Researcher: The target is a YprB ribonuclease H-like domain-containing protein from Halobacteria.

Target sequence: MILNKSAFDDLHDTEPLLLDIETDLQQDRIWLVGTYSYQNDAYRQFFEPDDESALLQELSEYLDDHGSEPIIYYGGNYFDEQCLSRRFDEHGITEGIDHLERAHDLGITAQQELFGPFNRHKLDVVASALGFEYQDPTVDGFVVGSKYTRYLLDGEEPDWDRLKQYNNDDVTALRTIVDHIRS

Starting minibinder: SLREELERFIERQVREFRGGSEDEVDAFLRDLHQEVVARADGRLSRDELFDLVVLMLRLQKAKAEARQ

Computed backbone of the complex, before any changes:
Amino acid sequence: MILNKSAFDDLHDTEPLLLDIETDLQQDRIWLVGTYSYQNDAYRQFFEPDDESALLQELSEYLDDHGSEPIIYYGGNYFDEQCLSRRFDEHGITEGIDHLERAHDLGITAQQELFGPFNRHKLDVVASALGFEYQDPTVDGFVVGSKYTRYLLDGEEPDWDRLKQYNNDDVTALRTIVDHIRS
Amino acid sequence: SLREELERFIERQVREFRGGSEDEVDAFLRDLHQEVVARADGRLSRDELFDLVVLMLRLQKAKAEARQ
Repeated sequence: MILNKSAFDDLHDTEPLLLDIETDLQQDRIWLVGTYSYQNDAYRQFFEPDDESALLQELSEYLDDHGSEPIIYYGGNYFDEQCLSRRFDEHGITEGIDHLERAHDLGITAQQELFGPFNRHKLDVVASALGFEYQDPTVDGFVVGSKYTRYLLDGEEPDWDRLKQYNNDDVTALRTIVDHIRS
Repeated sequence: SLREELERFIERQVREFRGGSEDEVDAFLRDLHQEVVARADGRLSRDELFDLVVLMLRLQKAKAEARQ
């Protein structure tokens, strides 16, 4: 798989903030956000299974502190940005919405510039082609969303560390792609 | 109706599933969800699909609890 690096000229000159969200299966609540900051060379997770407003307020403050960094996520359909926008709006956190103006869906950009308009590849497929391997291949986005949804519906407490590991692995998968583009 | 057809499909699949480990259950639910989405073929709303997801989760939970 060959990525056309010229489509990402801004990434060569900047230190972006990488971001990945986790929701329930209805996509009505955000309970985990993983980030990696190139500027700080540091991962950070925002984890609040019971208080989305607190999560989003903390995230908004973090995004403000990183206000010069473009935000990169991998949705392929603007999912993370649109979901964050809806949830920030629901909680009245308008500064969070403003930060999303610098957000870019790498899944859209890669589809348009690297694979053509009829070829879309999921994050794990692209990252795997670049040598990335998830720590636990039995976990995916559906499993993570399913376990959180059961927690919401019936109070079944999942292994939170296992779910947080998946989210961190997704951020690292995204980092693998961005490292390739920037190299 | 399509929704009733999918509900009966889910009920049958959960009844017939024989795996017991957490990983086997997770894989089963993933595959069942994918099959339900494929059979719906864009004819159900997001909320209707979620109701079917809730059904499969609760049926599998009830079955697992009955075995204990």

Modeller: The structures and the effects on binding are all judgements from a prediction model, not measurements.

Researcher: The first trial puts D26Q in the binder's helix 2 and F50H in helix 3. What happens?

Modeller: Predicted affinity is lower, so neither is kept. Binder D26 forms salt bridges with target K147, R150 and R162. Glutamine stays against target V143 and hydrogen-bonds to S146, but has no charge to offer that basic patch. Binder F50 rests against target L25, Q26 and T149, whereas histidine retains only Q26. Either loss could be responsible, and new hydrogen bonds elsewhere to target R150 apparently don't compensate.

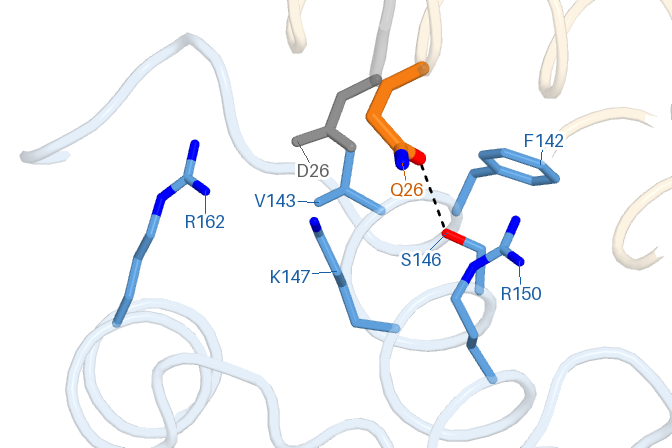
D26Q near target F142, V143, S146, K147, R150 and R162, with the old side chain gray, the new one orange and target residues blue. These views use one predicted model apiece and draw its polar contacts as dashes; only those that persist from model to model count as bonds in the text.

Researcher: What about D26L with L29Q, both in helix 2?

Modeller: Predicted affinity falls sharply. The variant can't be placed reliably, so its contacts are unknown. Leucine removes the charge facing the target's basic patch, while glutamine puts a polar group where binder L29 meets target F142. Both are plausible costs.

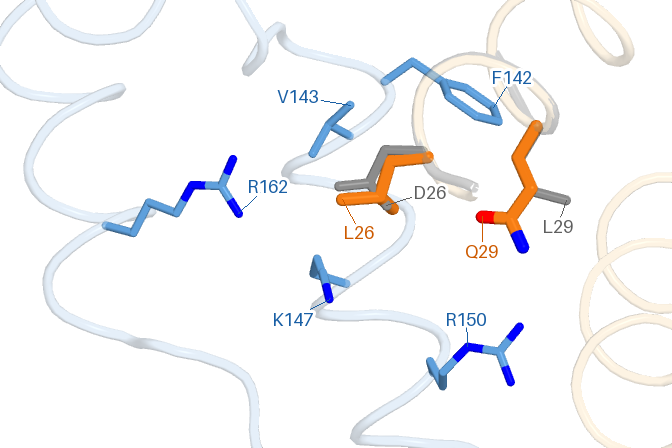
D26L and L29Q, with target F142, V143, K147, R150 and R162.

Researcher: And R30S in helix 2 with K61N in helix 3?

Modeller: That pair has much lower predicted affinity. Binder R30 forms a salt bridge with target D140 and lies against F142; the short serine manages only a hydrogen bond to D140. Binder K61 pairs with target E156, which asparagine merely grazes. The bridge from binder D26 to target R150 also disappears. Small polar groups seem poor replacements for these long, positive side chains, though their separate effects are unknown.

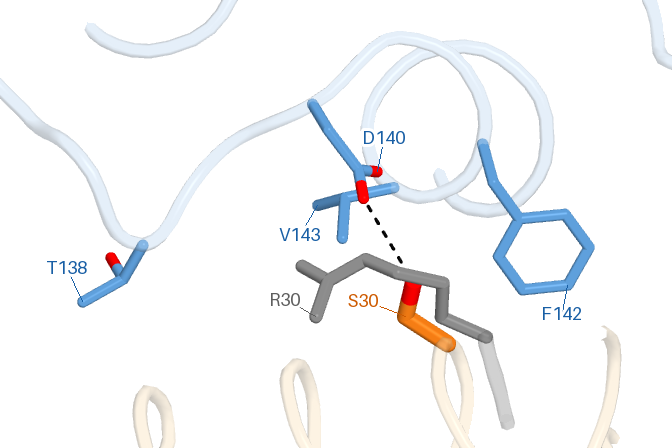
R30S, with target T138, D140, F142 and V143.

Researcher: Suppose helix 2 takes L29R and R30K.

Modeller: Affinity is predicted to be lower. The binder sits differently, and neither new side chain holds a consistent contact, whereas the old pair engages target F142 and D140. Lysine preserves the charge at position 30, but that appears insufficient when the neighbouring leucine also becomes charged.

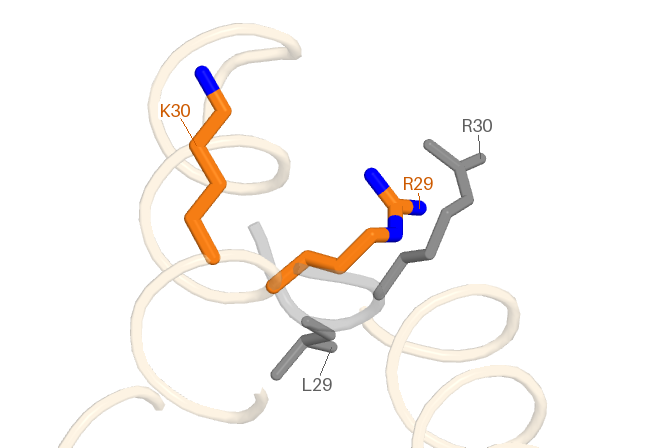
R30K and L29R, with the old binder overlaid on the new pose and no target residue near enough to draw.

Researcher: How does R30F fare with L57Q, in helix 3?

Modeller: Modelled affinity is far lower, and no dependable arrangement emerges. Phenylalanine can't reproduce R30's salt bridge to target D140. Binder L57 lies against target T149 and R150, and glutamine may suit their nonpolar portions less well. Both explanations are inferences from the starting contacts.

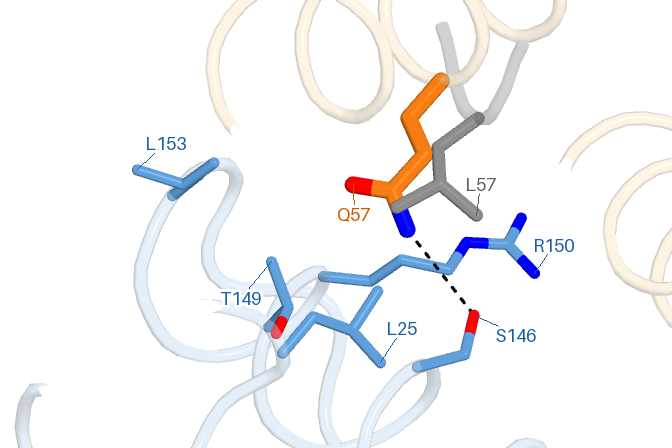
L57Q, with target L25, S146, T149, R150 and L153.

Researcher: What do H33F in helix 2 and L57Y in helix 3 do?

Modeller: They lower predicted affinity greatly. Originally binder H33 meets target F142, and binder L57 meets target T149 and R150; the variant's placement is too uncertain to compare. One substitution removes histidine's polar nitrogens and the other adds bulk, but this trial can't assign the loss to either.

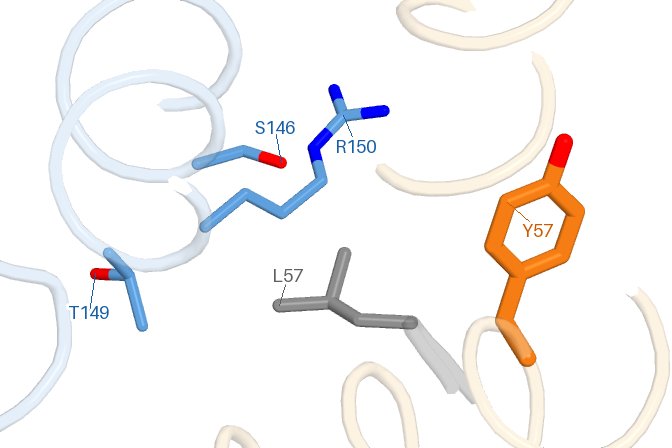
L57Y overlaid on the earlier design's pose, with target S146, T149 and R150.

Researcher: And R30I together with V54G, in helix 3?

Modeller: Predicted affinity is much lower, with no trustworthy bound structure. Isoleucine gives up the charge that pairs with target D140. Glycine removes the side chain that touches target L153, and its flexibility may also weaken the helix.

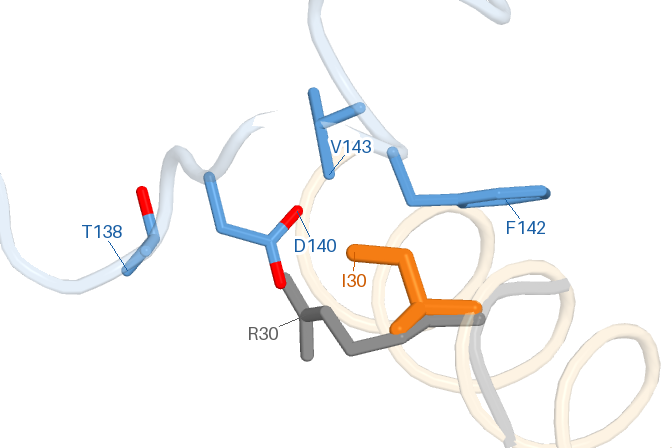
R30I overlaid on the earlier design's pose, with target T138, D140, F142 and V143.

Researcher: What comes of D26V with H33F?

Modeller: A large drop in predicted affinity, and an unresolved binding position. Valine can't form aspartate's salt bridges to the target's basic patch, and its branching suits helices poorly. H33F again alters the ring beside target F142, so the cause remains ambiguous.

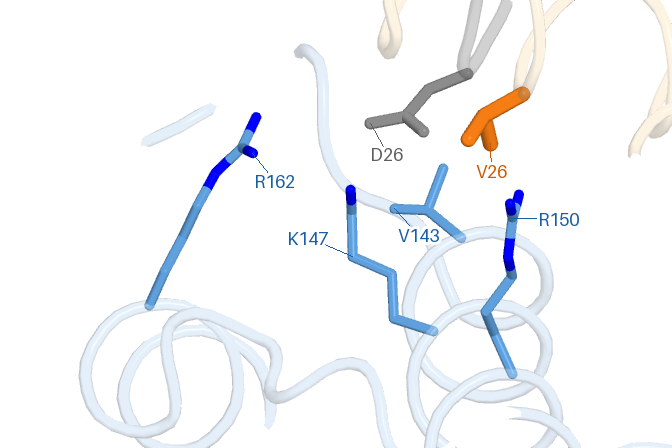
D26V, with target V143, K147, R150 and R162.

Researcher: How about L29A and K61E?

Modeller: Expected affinity is far lower, leaving the starting sequence as the best design so far. There is no reliable complex to inspect. Alanine probably falls short of target F142, which leucine reaches, while K61E could turn attraction to target E156 into repulsion.

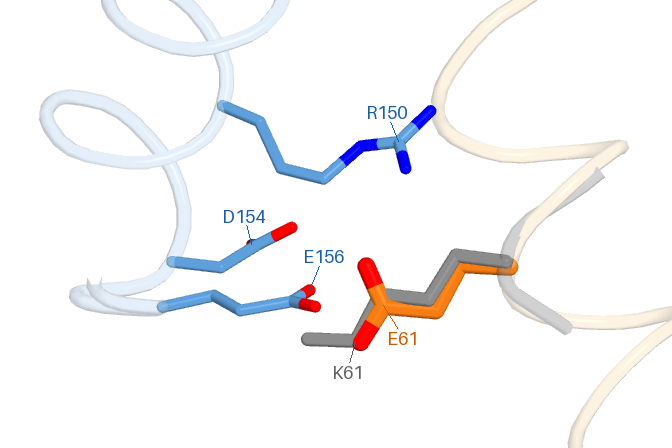
K61E, with target R150, D154 and E156.

Researcher: What happens with V53F and L57Y, both in helix 3?

Modeller: Predicted affinity is much higher, and both are carried forward. Binder V53 reaches only target L25; phenylalanine extends to F142 and S146 too. At binder position 57, leucine's contacts with target T149 and R150 give way to a tyrosine lying along R150, L153, D154 and E156, hydrogen-bonded to D154 and E156.

The larger rings seem to fill the interface better, with the hydroxyl suiting its acidic edge. The gain comes despite lost salt bridges from binder E22 to target R162 and binder R46 to target D28. Neither substitution is isolated, and L57Y's poor showing alongside H33F warns against judging a substitution from one pairing.

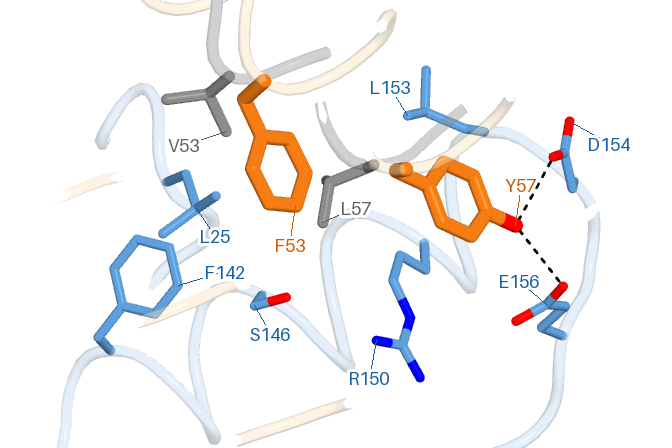
L57Y and V53F, with target L25, F142, S146, R150, L153, D154 and E156.

Researcher: On that design, what do L29W and H33L give?

Modeller: Far lower predicted affinity. Beforehand, binder L29 only brushes target F142 and R150, while binder H33 sits against F142. The variant has no convincing placement. Tryptophan may crowd the site, or leucine may fit less well than histidine's flat ring.

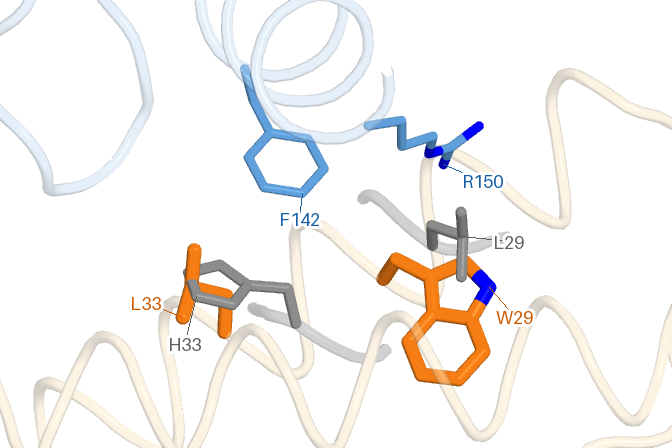
L29W and H33L, with target F142 and R150.

Researcher: And F50Y with F53L, in helix 3?

Modeller: Computed affinity is lower than for the best design so far. Tyrosine keeps F50's contacts with target Q26 and T149. Leucine retains target L25 and F142 but loses S146, while binder R46 gains a hydrogen bond to the backbone of target Q26. Leucine may fill the space less fully, or the added hydroxyl may be unwelcome; these modest contact changes don't settle it.

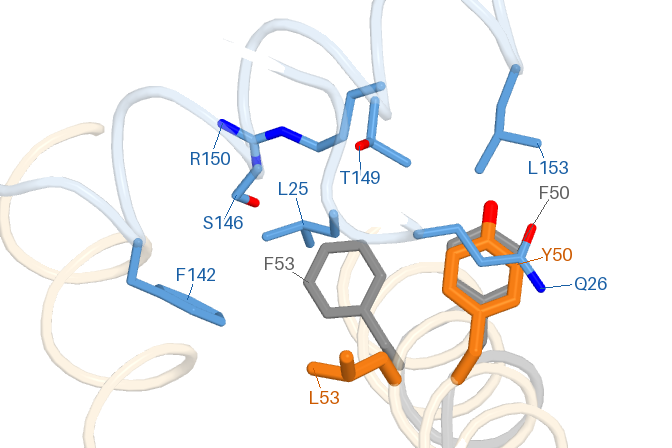
F53L and F50Y, with target L25, Q26, F142, S146, T149, R150 and L153.

Researcher: What about R30W in helix 2 and R46N in helix 3?

Modeller: Predicted affinity drops steeply. Tryptophan still meets target F142 but forfeits arginine's salt bridge to D140. Binder R46 only skims target Q26, Q27 and D28, and asparagine has no lasting contact. Farther away, binder Y57 and K61 lose interactions with target E156. Lost charge pairing is a plausible cause, since touching F142 doesn't rescue this variant.

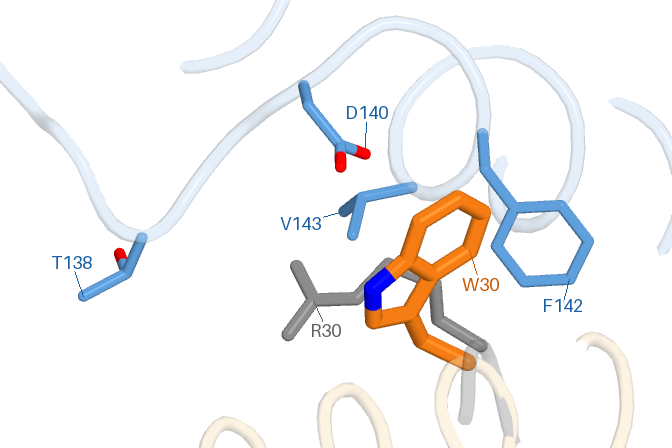
R30W, with target T138, D140, F142 and V143.

Researcher: How do Q34H in helix 2 and D47Q in helix 3 compare?

Modeller: Predicted affinity is higher, so both join the best design so far. Binder Q34 has no consistent target contact, while histidine lightly touches target F142. Binder D47 by now only grazes target Q26, whereas glutamine hydrogen-bonds to it. The longer amide, able to donate and accept hydrogen bonds, may suit that polar loop better, although H34 could also contribute.

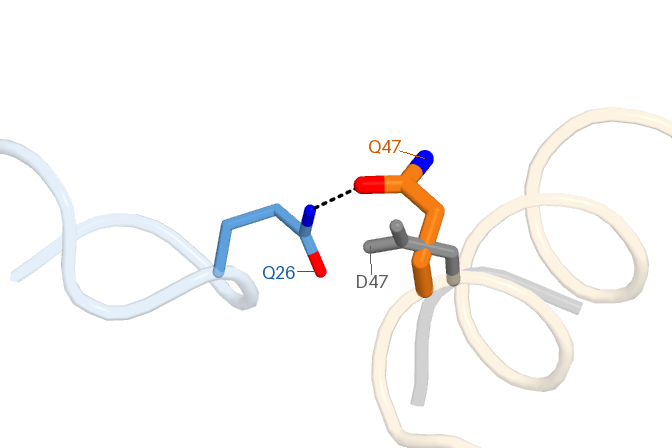
D47Q, with target Q26.

Researcher: And F9Y in helix 1 with V37A in helix 2?

Modeller: Predicted affinity is essentially unchanged, and neither is kept. Neither position engages the target consistently, before or after, which probably explains the result. Binder F53 regains a contact with target S146 that is absent from the best design so far, without evident benefit.

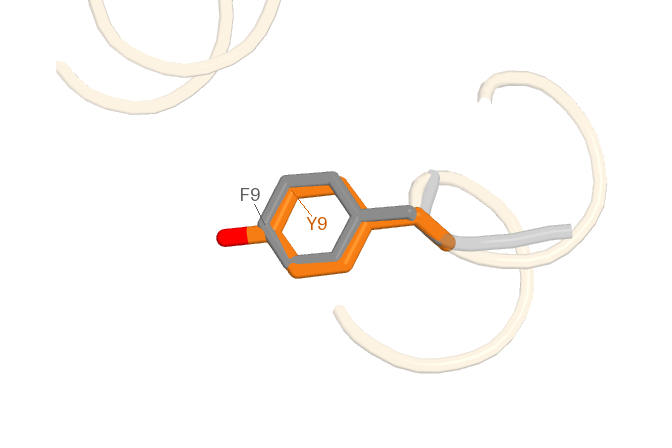
F9Y, with no target residue near enough to draw.

Researcher: Which design is best overall?

Modeller: The one carrying Q34H, D47Q, V53F and L57Y. Its interface is confidently modelled, and its predicted affinity is much higher than the starting design's.

Final sequence: SLREELERFIERQVREFRGGSEDEVDAFLRDLHHEVVARADGRLSRQELFDLFVLMYRLQKAKAEARQ

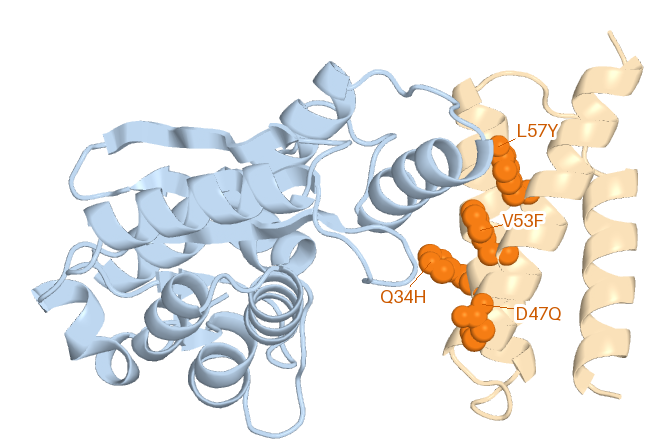
The whole final complex, with the target pale blue, the binder pale orange and side chains that differ from the start as orange spheres.

Researcher: What does this target want from a binder?

Modeller: The predictions favor an aromatic centre flanked by matched charges. On helix 3, that means binder F50 against target Q26 and T149, binder F53 against target L25 and F142, and binder V54 against target L153. Binder Y57 covers target R150 and L153 while hydrogen-bonding to D154. At one end, positive binder R58 and K61 face the target's acidic D154 and E156. At the other, binder R46 and Q47 hydrogen-bond to target Q27 and Q26 respectively.

On helix 2, they favor acidic binder E22, D23 and D26 opposite the target's basic patch of K147, R150 and R162. Binder R30 supplies both a charge for target D140 and a surface for F142, which binder H33 also meets.

They disfavor variants that neutralize binder D26, remove or reverse K61's charge, put glycine at 54, or replace L29, R30, H33 or F50. Because every substitution comes paired with another, these preferences are inferences. The most repeated warning concerns binder R30: whether its replacement is small, aliphatic, aromatic or even lysine, the variant has lower predicted affinity.